# Mutations at the interface of a nanobody and a bacterial dehydratase

The starting design was a nanobody set against a helical surface of a putative bacterial pterin-4-alpha-carbinolamine dehydratase. All structures and binding outcomes described here were computed, and none came from an assay. Residues are numbered sequentially along each chain, without antibody numbering.

Target: MLLTEDKIKSALLQLNNWKLLDNRIEKKFVFTDFLESIQFINAVATIAETMQHHPEWSNVYNKVTVTLTTHDAGGITQKDITLAEKMDEIENSI

Starting nanobody: QVQLQESGGGLVQPGGSLRLSCAASGLTAFLFMMGWFRQAPGKEREFVAMINLVEDDTDYADSVKGRFTISRDNGKNTVYLQMDSLKPEDTAVYYCAASRTPDSTRFRAQSNLSWGQGTQVTVSS

A model of the two together, with the target as the first chain:
């Protein structure tokens, strides 16, 4: 179920440095080195698979760029917000 | 490992209200369900309420529907149980529980859950 614009904006206030672009939210994560970025990716991969909701992302050295949206819904759902929250938690634990 | 800390229990009169809190700490990014169970003296621990942390879906035991409400803080791993219209039959130790899967059937069956230490709720005249 698509989130209203008000709910998305409210959720973004509680997230760490995510931005809204059209029908998706995006964040660039920066780590100390490549191995930390891979550690982040591996932890998030487990989470994404458990919730059956997967990010669009890329990794260049110590940077991981993530885009979240729910393709079947054509926009942002609670799954996108939840995954973003968990990514922020993983970032803080590394 | 996840640590769960309950709070908010106490003594209340029939018809009263209490709000329980459960704060999760540790490896919380891997939690996908949280909820409450209760155990009265001499009885088996029974399901009370749960919330799916992916989409915030909730479910309740029949005995508490309409009286209890489970919710959580936005962006946090703290869940609440608002207990209204309390009855003496609600007297029990209330346990917070958490799961690494979003499977409600496994949650109700108490399969592979992390548990808090419990908080006493007593409903008495």
């Amino acid at each position: 179920m698509l989130l209203t614009e008000d709910k998305i904006k409210s959720a973004l206030l509680q997230l760490n440095n995510w931005k809204l672009l059209d029908n998706r939210i995006e964040k660039k994560f920066v780590f100390t080195d490549f191995l930390e970025s891979i550690q982040f990716i591996n932890a998030v991969a487990t989470i994404a698979e458990t919730m059956q909701h997967h990010p669009e992302w890329s990794n260049v050295y110590n940077k991981v760029t993530v885009t979240l949206t729910t393709h079947d819904a054509g926009g942002i759902t609670q799954k996108d917000i939840t995954l973003a929250e968990k990514m922020d938690e993983i970032e803080n634990s590394i | 490992q996840v640590q769960l800390q309950e709070s908010g229990g106490g003594l209340v009169q029939p018809g009263g209200s209490l709000r329980l809190s459960c704060a999760a700490s540790g490896l919380t990014a891997f939690l996908f369900m949280m909820g409450w169970f209760r155990q009265a003296p001499g009885k088996e621990r029974e399901f009370v309420a749960m919330i799916n942390l992916v989409e915030d879906d909730t479910d309740y035991a029949d005995s508490v529907k309409g009286r209890f409400t489970i919710s959580r803080d936005n962006g946090k791993n703290t869940v609440y149980l608002q207990m209204d219209s309390l009855k003496p039959e609600d007297t029990a130790v209330y346990y917070c529980a958490a799961s690494r899967t979003p499977d409600s059937t496994r949650f109700r069956a108490q399969s592979n859950l992390s548990w808090g230490q419990g908080t006493q709720v007593t409903v008495s005249s």

In the binder's CDR1 loop, Ala29, Phe30 and Phe32 covered a largely nonpolar target patch of Thr46, Ile47, Thr50, Met51 and Ile90. Thr28 hydrogen-bonded to target Glu89, and the loop's backbone to target Lys86. CDR2 met target Met51, Lys79 and Thr82, while framework Arg72 formed a salt bridge with target Glu85. Each variant was made from, and compared with, the best design so far, called the incumbent.

## CDR1 and the edge of CDR3

With tyrosine in place of Thr28 and alanine in place of Phe30, binding was predicted to weaken greatly. The variant could not be placed reliably on the target. Losing the ring that covered target Thr46, Ile47 and Ile90 was a plausible cause, although the threonine's hydrogen bond was removed too.

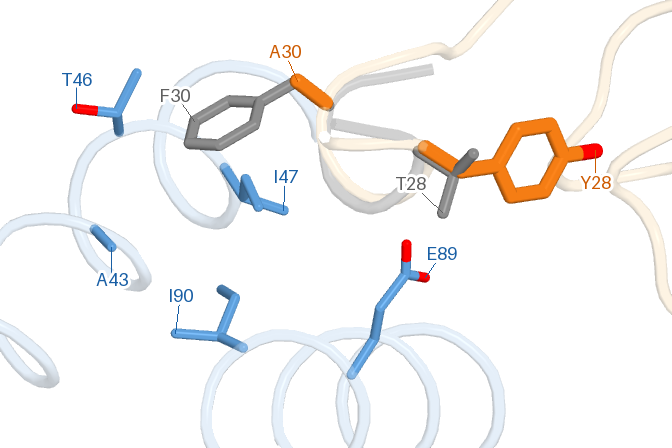
Tyrosine for Thr28 and alanine for Phe30 near target Thr46, Ile47, Glu89 and Ile90, with old side chains gray, new ones orange and target residues blue. Dashes in these pictures mark polar contacts in a single prediction; the text follows the consensus of the predictions, so the two can differ.

In the model, isoleucine in place of Leu31 with glycine in place of Pro102 left the binder worse at binding. Leu31 had bonded to target Lys86 through its backbone, and Pro102 had only grazed target Thr50. No dependable pose emerged, and the two effects could not be separated.

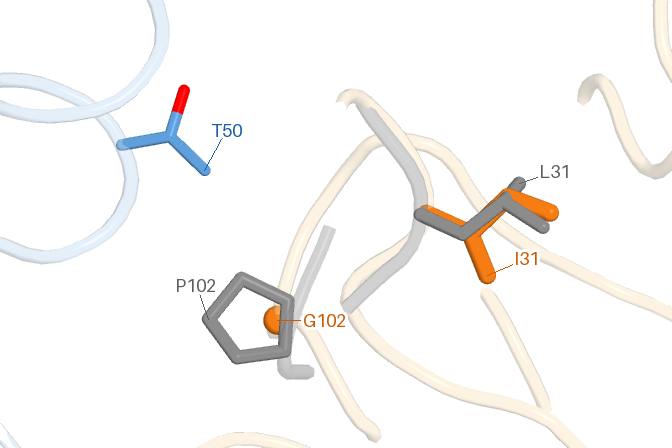
Isoleucine for Leu31 and glycine for Pro102, with target Thr50.

Serine in place of Pro102, alone, was a predicted loss, again with an uncertain pose. Because the proline touched so little, its ring may have mattered by restraining the CDR3 backbone.

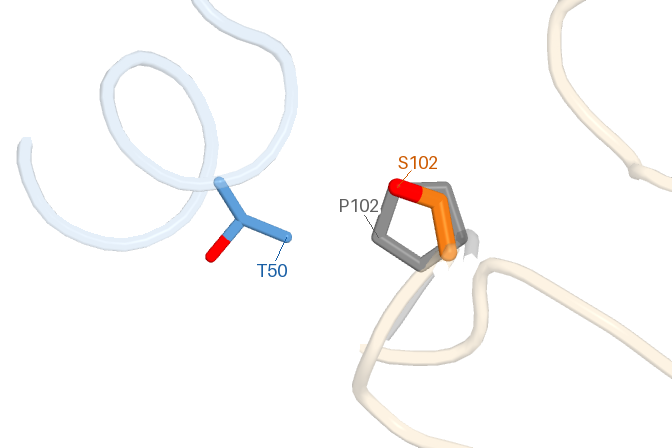
Serine for Pro102, with target Thr50.

When methionine was introduced in place of Phe32, predicted binding improved. It packed against the same target residues, Ile47, Thr50, Met51 and Lys86, so a flexible nonpolar chain perhaps fitted among them better than a rigid ring. This variant became the incumbent.

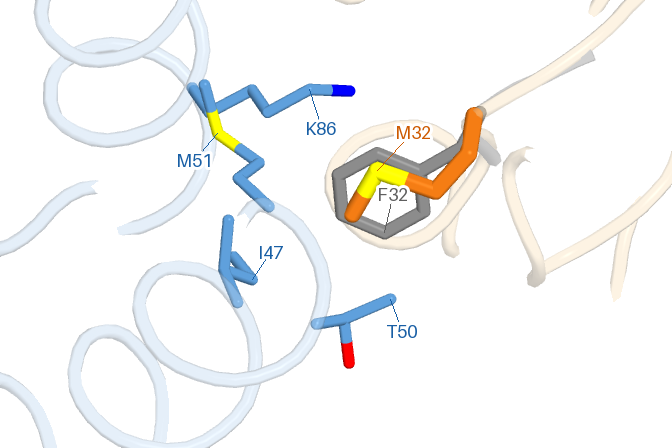
Methionine for Phe32, with target Ile47, Thr50, Met51 and Lys86.

Valine in place of Leu31 with glutamate in place of Arg100 appeared to make a better binder in the model. Position 31 kept its backbone bond to target Lys86, position 100 still only brushed target Thr50, and binder Val54 lost its backbone bond to target Thr82. These contacts did not explain the gain, and both mutations were carried forward.

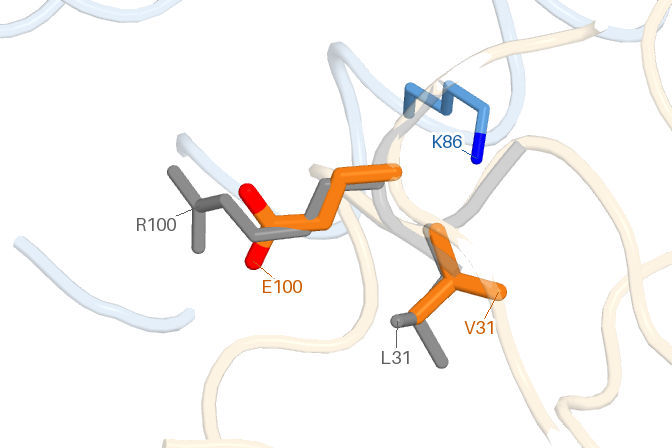
Valine for Leu31 and glutamate for Arg100, with target Lys86.

Asparagine in place of Thr28 amounted to a large predicted loss, leaving no trustworthy pose. Threonine had hydrogen-bonded to target Glu89, and since asparagine can also donate such bonds, polarity alone was apparently insufficient.

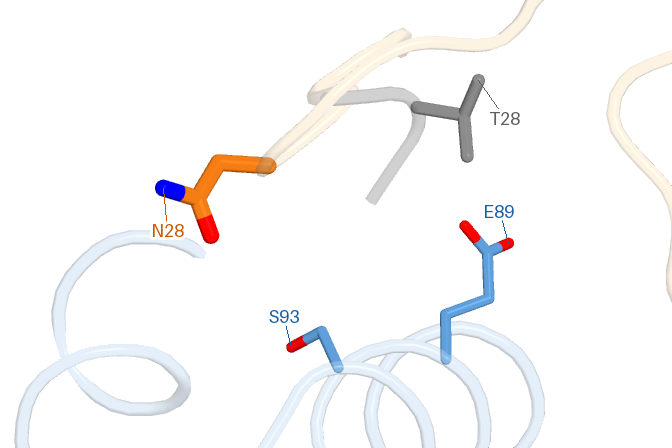
Asparagine for Thr28, laid onto the earlier design's pose, with target Glu89 and Ser93.

## CDR3 and CDR2 beside target Thr50 and Lys79

With leucine in place of Pro102, binding was expected to weaken. Leucine lightly touched target Met51 as well as Thr50. Elsewhere, binder Phe30 regained contact with target Ile90, which had lapsed in the incumbent, and binder Glu55 formed a salt bridge with target Lys79. That these additions did not help again suggested a role for proline in loop shape.

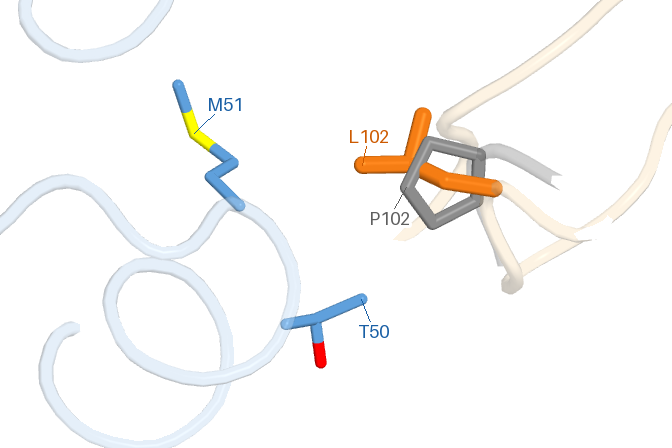
Leucine for Pro102, with target Thr50 and Met51.

Aspartate in place of both Glu55 and Pro102 left the modelled binder far worse. Residue 55, now one carbon shorter, no longer lay against target Lys79 and only skimmed Gln78, while residue 102 still grazed target Thr50. Either mutation could have contributed.

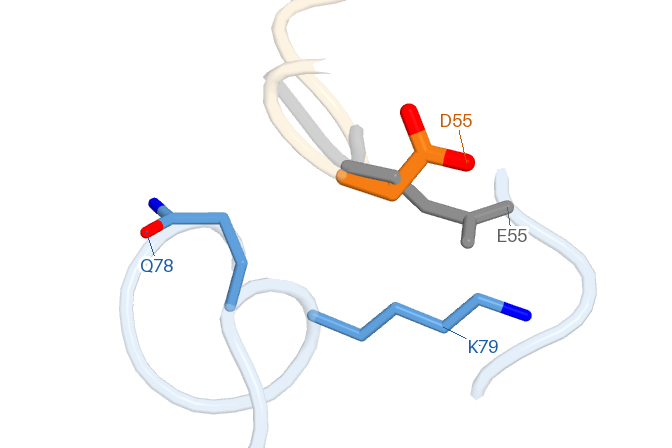
Aspartate for Glu55, with target Gln78 and Lys79.

Alanine in place of Glu55 was computed to be a loss. It too gave up packing on target Lys79 for a faint contact with Gln78. Glutamate's length probably let it reach the lysine, whose positive charge would also suit it.

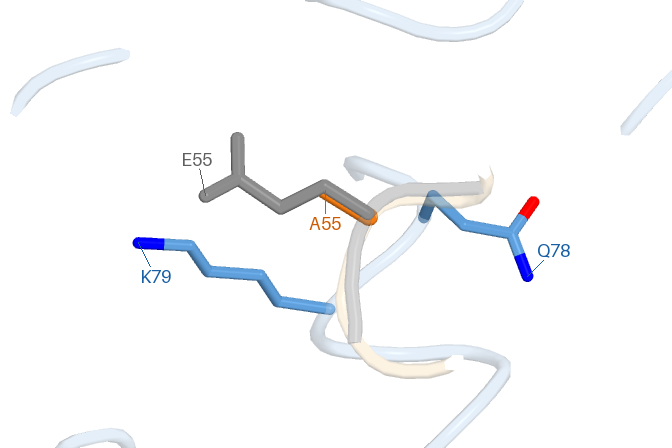
Alanine for Glu55, with target Gln78 and Lys79.

When proline was put in place of Thr101, predicted binding weakened. Both residues made only marginal contact with target Thr50, but the backbone bond to target Lys86 shifted from binder Ala29 to Thr28, and binder Phe30 reached target Ile90. Constraining CDR3 here may have disturbed the seating of CDR1.

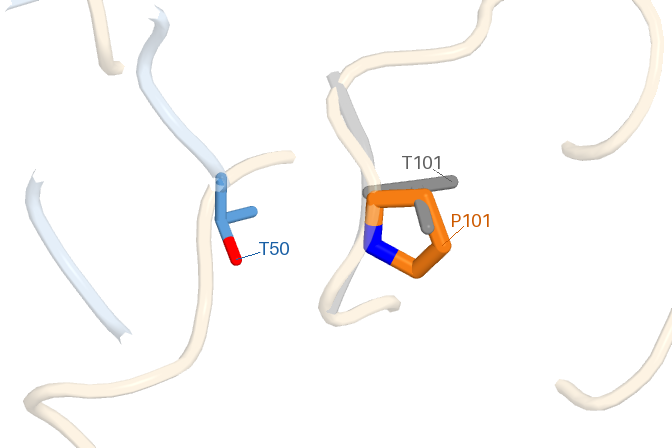
Proline for Thr101, with target Thr50.

## The rim around target Glu89

In the model, tyrosine in place of Thr28 with valine in place of Leu53 left binding no better or worse. Tyrosine packed against target Glu89 instead of hydrogen-bonding to it, valine retained the leucine's backbone bond to target Thr82, and binder Phe30 touched target Ile90. The threonine's bond was thus dispensable here, which pointed to alanine at 30 as the likelier culprit in the first variant.

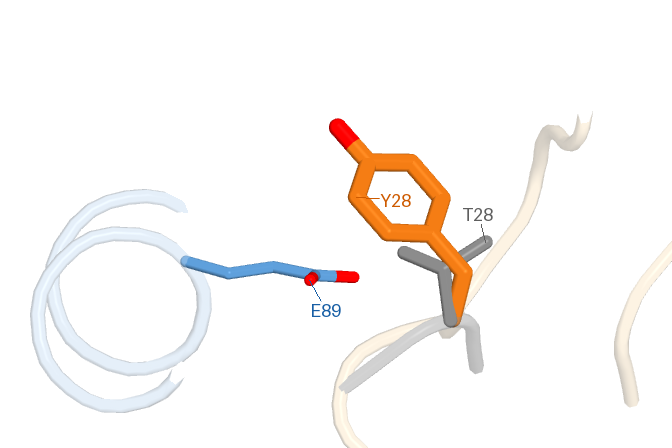
Tyrosine for Thr28, with target Glu89.

Tryptophan in place of Ala29 with tyrosine in place of Phe30 made little predicted difference. Tryptophan kept alanine's packing on target Glu89 and Ile90 and its backbone bonds to Lys86 and Glu89, while adding packing on Ile47, Lys86 and Ser93. Tyrosine held target Ile47 but lost Thr46, so gains and losses may have cancelled.

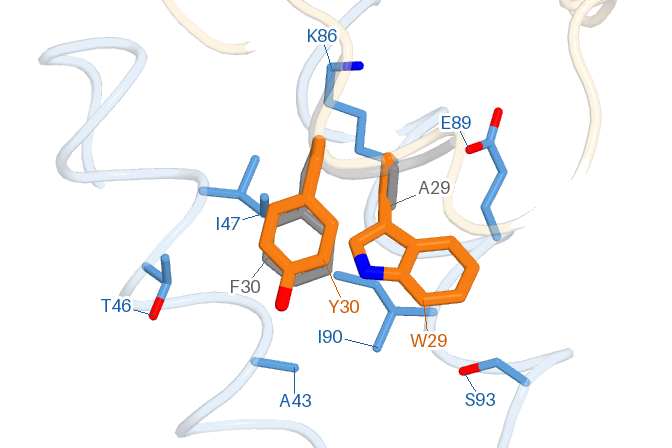
Tryptophan for Ala29 and tyrosine for Phe30, with target Thr46, Ile47, Lys86, Glu89, Ile90 and Ser93.

With lysine in place of Thr28 and glutamate in place of Pro102, binding was predicted to fall sharply. Lysine might in principle have paired with target Glu89, but no reliable pose supported this. Both positions had already proved sensitive to single mutations.

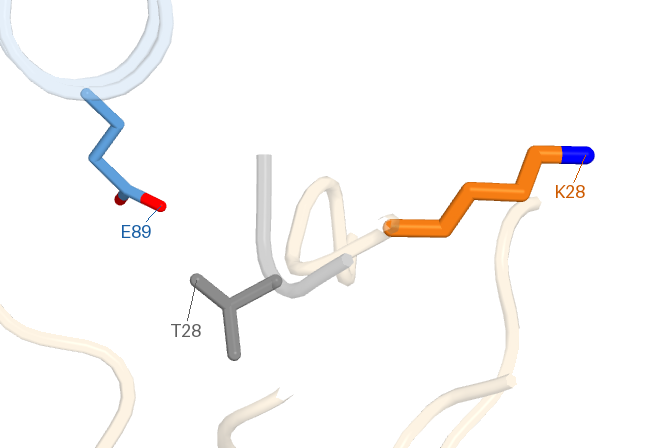
Lysine for Thr28, laid onto the earlier design's pose, with target Glu89.

## CDR2 beside target Gln78 and Thr82

Leucine in place of Asp56 left the modelled binder better at binding. Both residues packed on target Gln78, where leucine could presumably cover the glutamine's methylene groups without the cost of partly burying a charge. Binder Phe30 recovered target Ile90, and Val54 its backbone bond to target Thr82, although hydrogen bonds from binder Arg72 to Thr82 and from Gly75 to target Glu85 were lost. This variant became the incumbent.

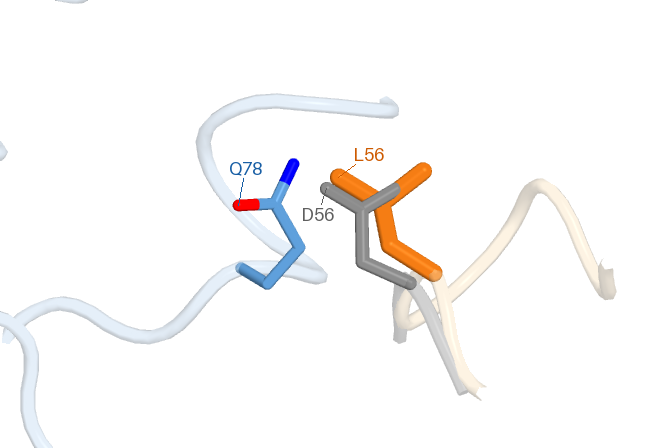
Leucine for Asp56, with target Gln78.

Glutamate in place of Val31 with asparagine in place of Leu53 was a large predicted loss, with no credible pose. The original residues had bonded to target Lys86 and Thr82 through their backbones, so their nonpolar side chains may have served to hold the loops in shape.

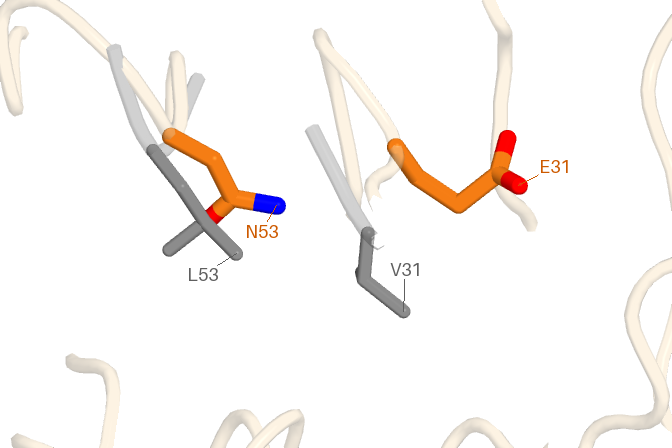
Glutamate for Val31 and asparagine for Leu53, with no target residue close enough to be drawn.

When phenylalanine was introduced in place of Leu53 and threonine in place of Glu100, predicted binding stayed about the same. The backbone bond to target Thr82 and the slight contact with target Thr50 persisted, and binder Asn77 gained a hydrogen bond to target Glu89. Position 53 seemed to accept nonpolar side chains of varied size.

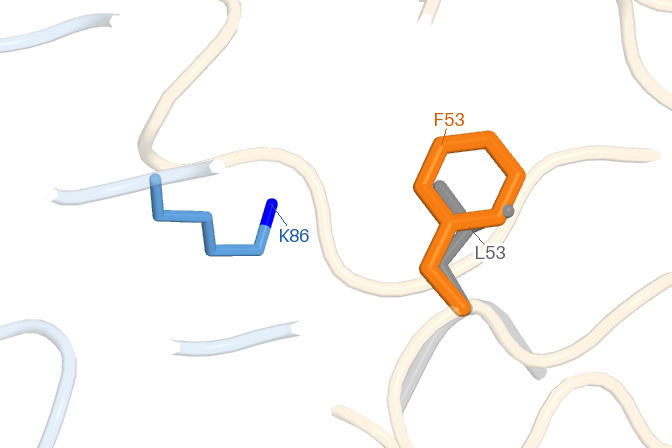
Phenylalanine for Leu53, with target Lys86.

## The interface as a whole

The best design carried valine in place of Leu31, methionine in place of Phe32, leucine in place of Asp56 and glutamate in place of Arg100. It was predicted to bind far better than the start, with a confidently modelled interface.

Final nanobody: QVQLQESGGGLVQPGGSLRLSCAASGLTAFVMMMGWFRQAPGKEREFVAMINLVELDTDYADSVKGRFTISRDNGKNTVYLQMDSLKPEDTAVYYCAASETPDSTRFRAQSNLSWGQGTQVTVSS

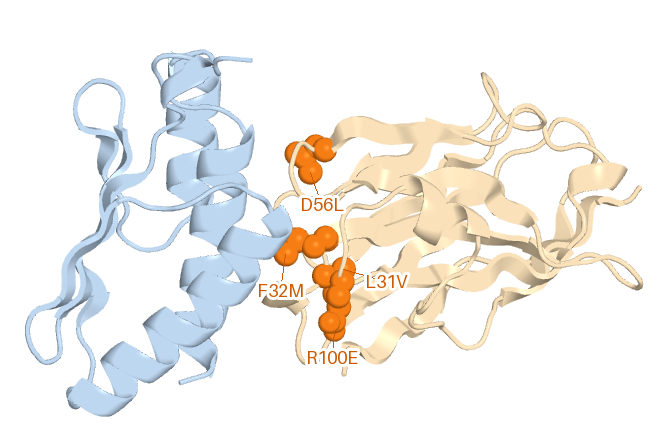
The final complex, with the target pale blue, the binder pale orange and side chains that differ from the start as orange spheres.

The predictions favored nonpolar cover for the target patch around Ile47, Met51 and Ile90, with an aromatic ring at binder position 30 and methionine at 32. In CDR2 they favored glutamate at 55 against target Lys79 and leucine at 56 against Gln78. Backbone bonds to target Thr82, Lys86 and Glu89, and the salt bridge from binder Arg72 to Glu85, completed the interface. Threonine at 28, nonpolar residues at 31 and 53, and proline at 102 appeared worth keeping.

The predictions argued against asparagine at 28, proline at 101, shortening Glu55 or replacing Pro102. Alanine at 30, lysine at 28 and polar residues at 31 and 53 were also suspect, although each was tested only alongside another mutation.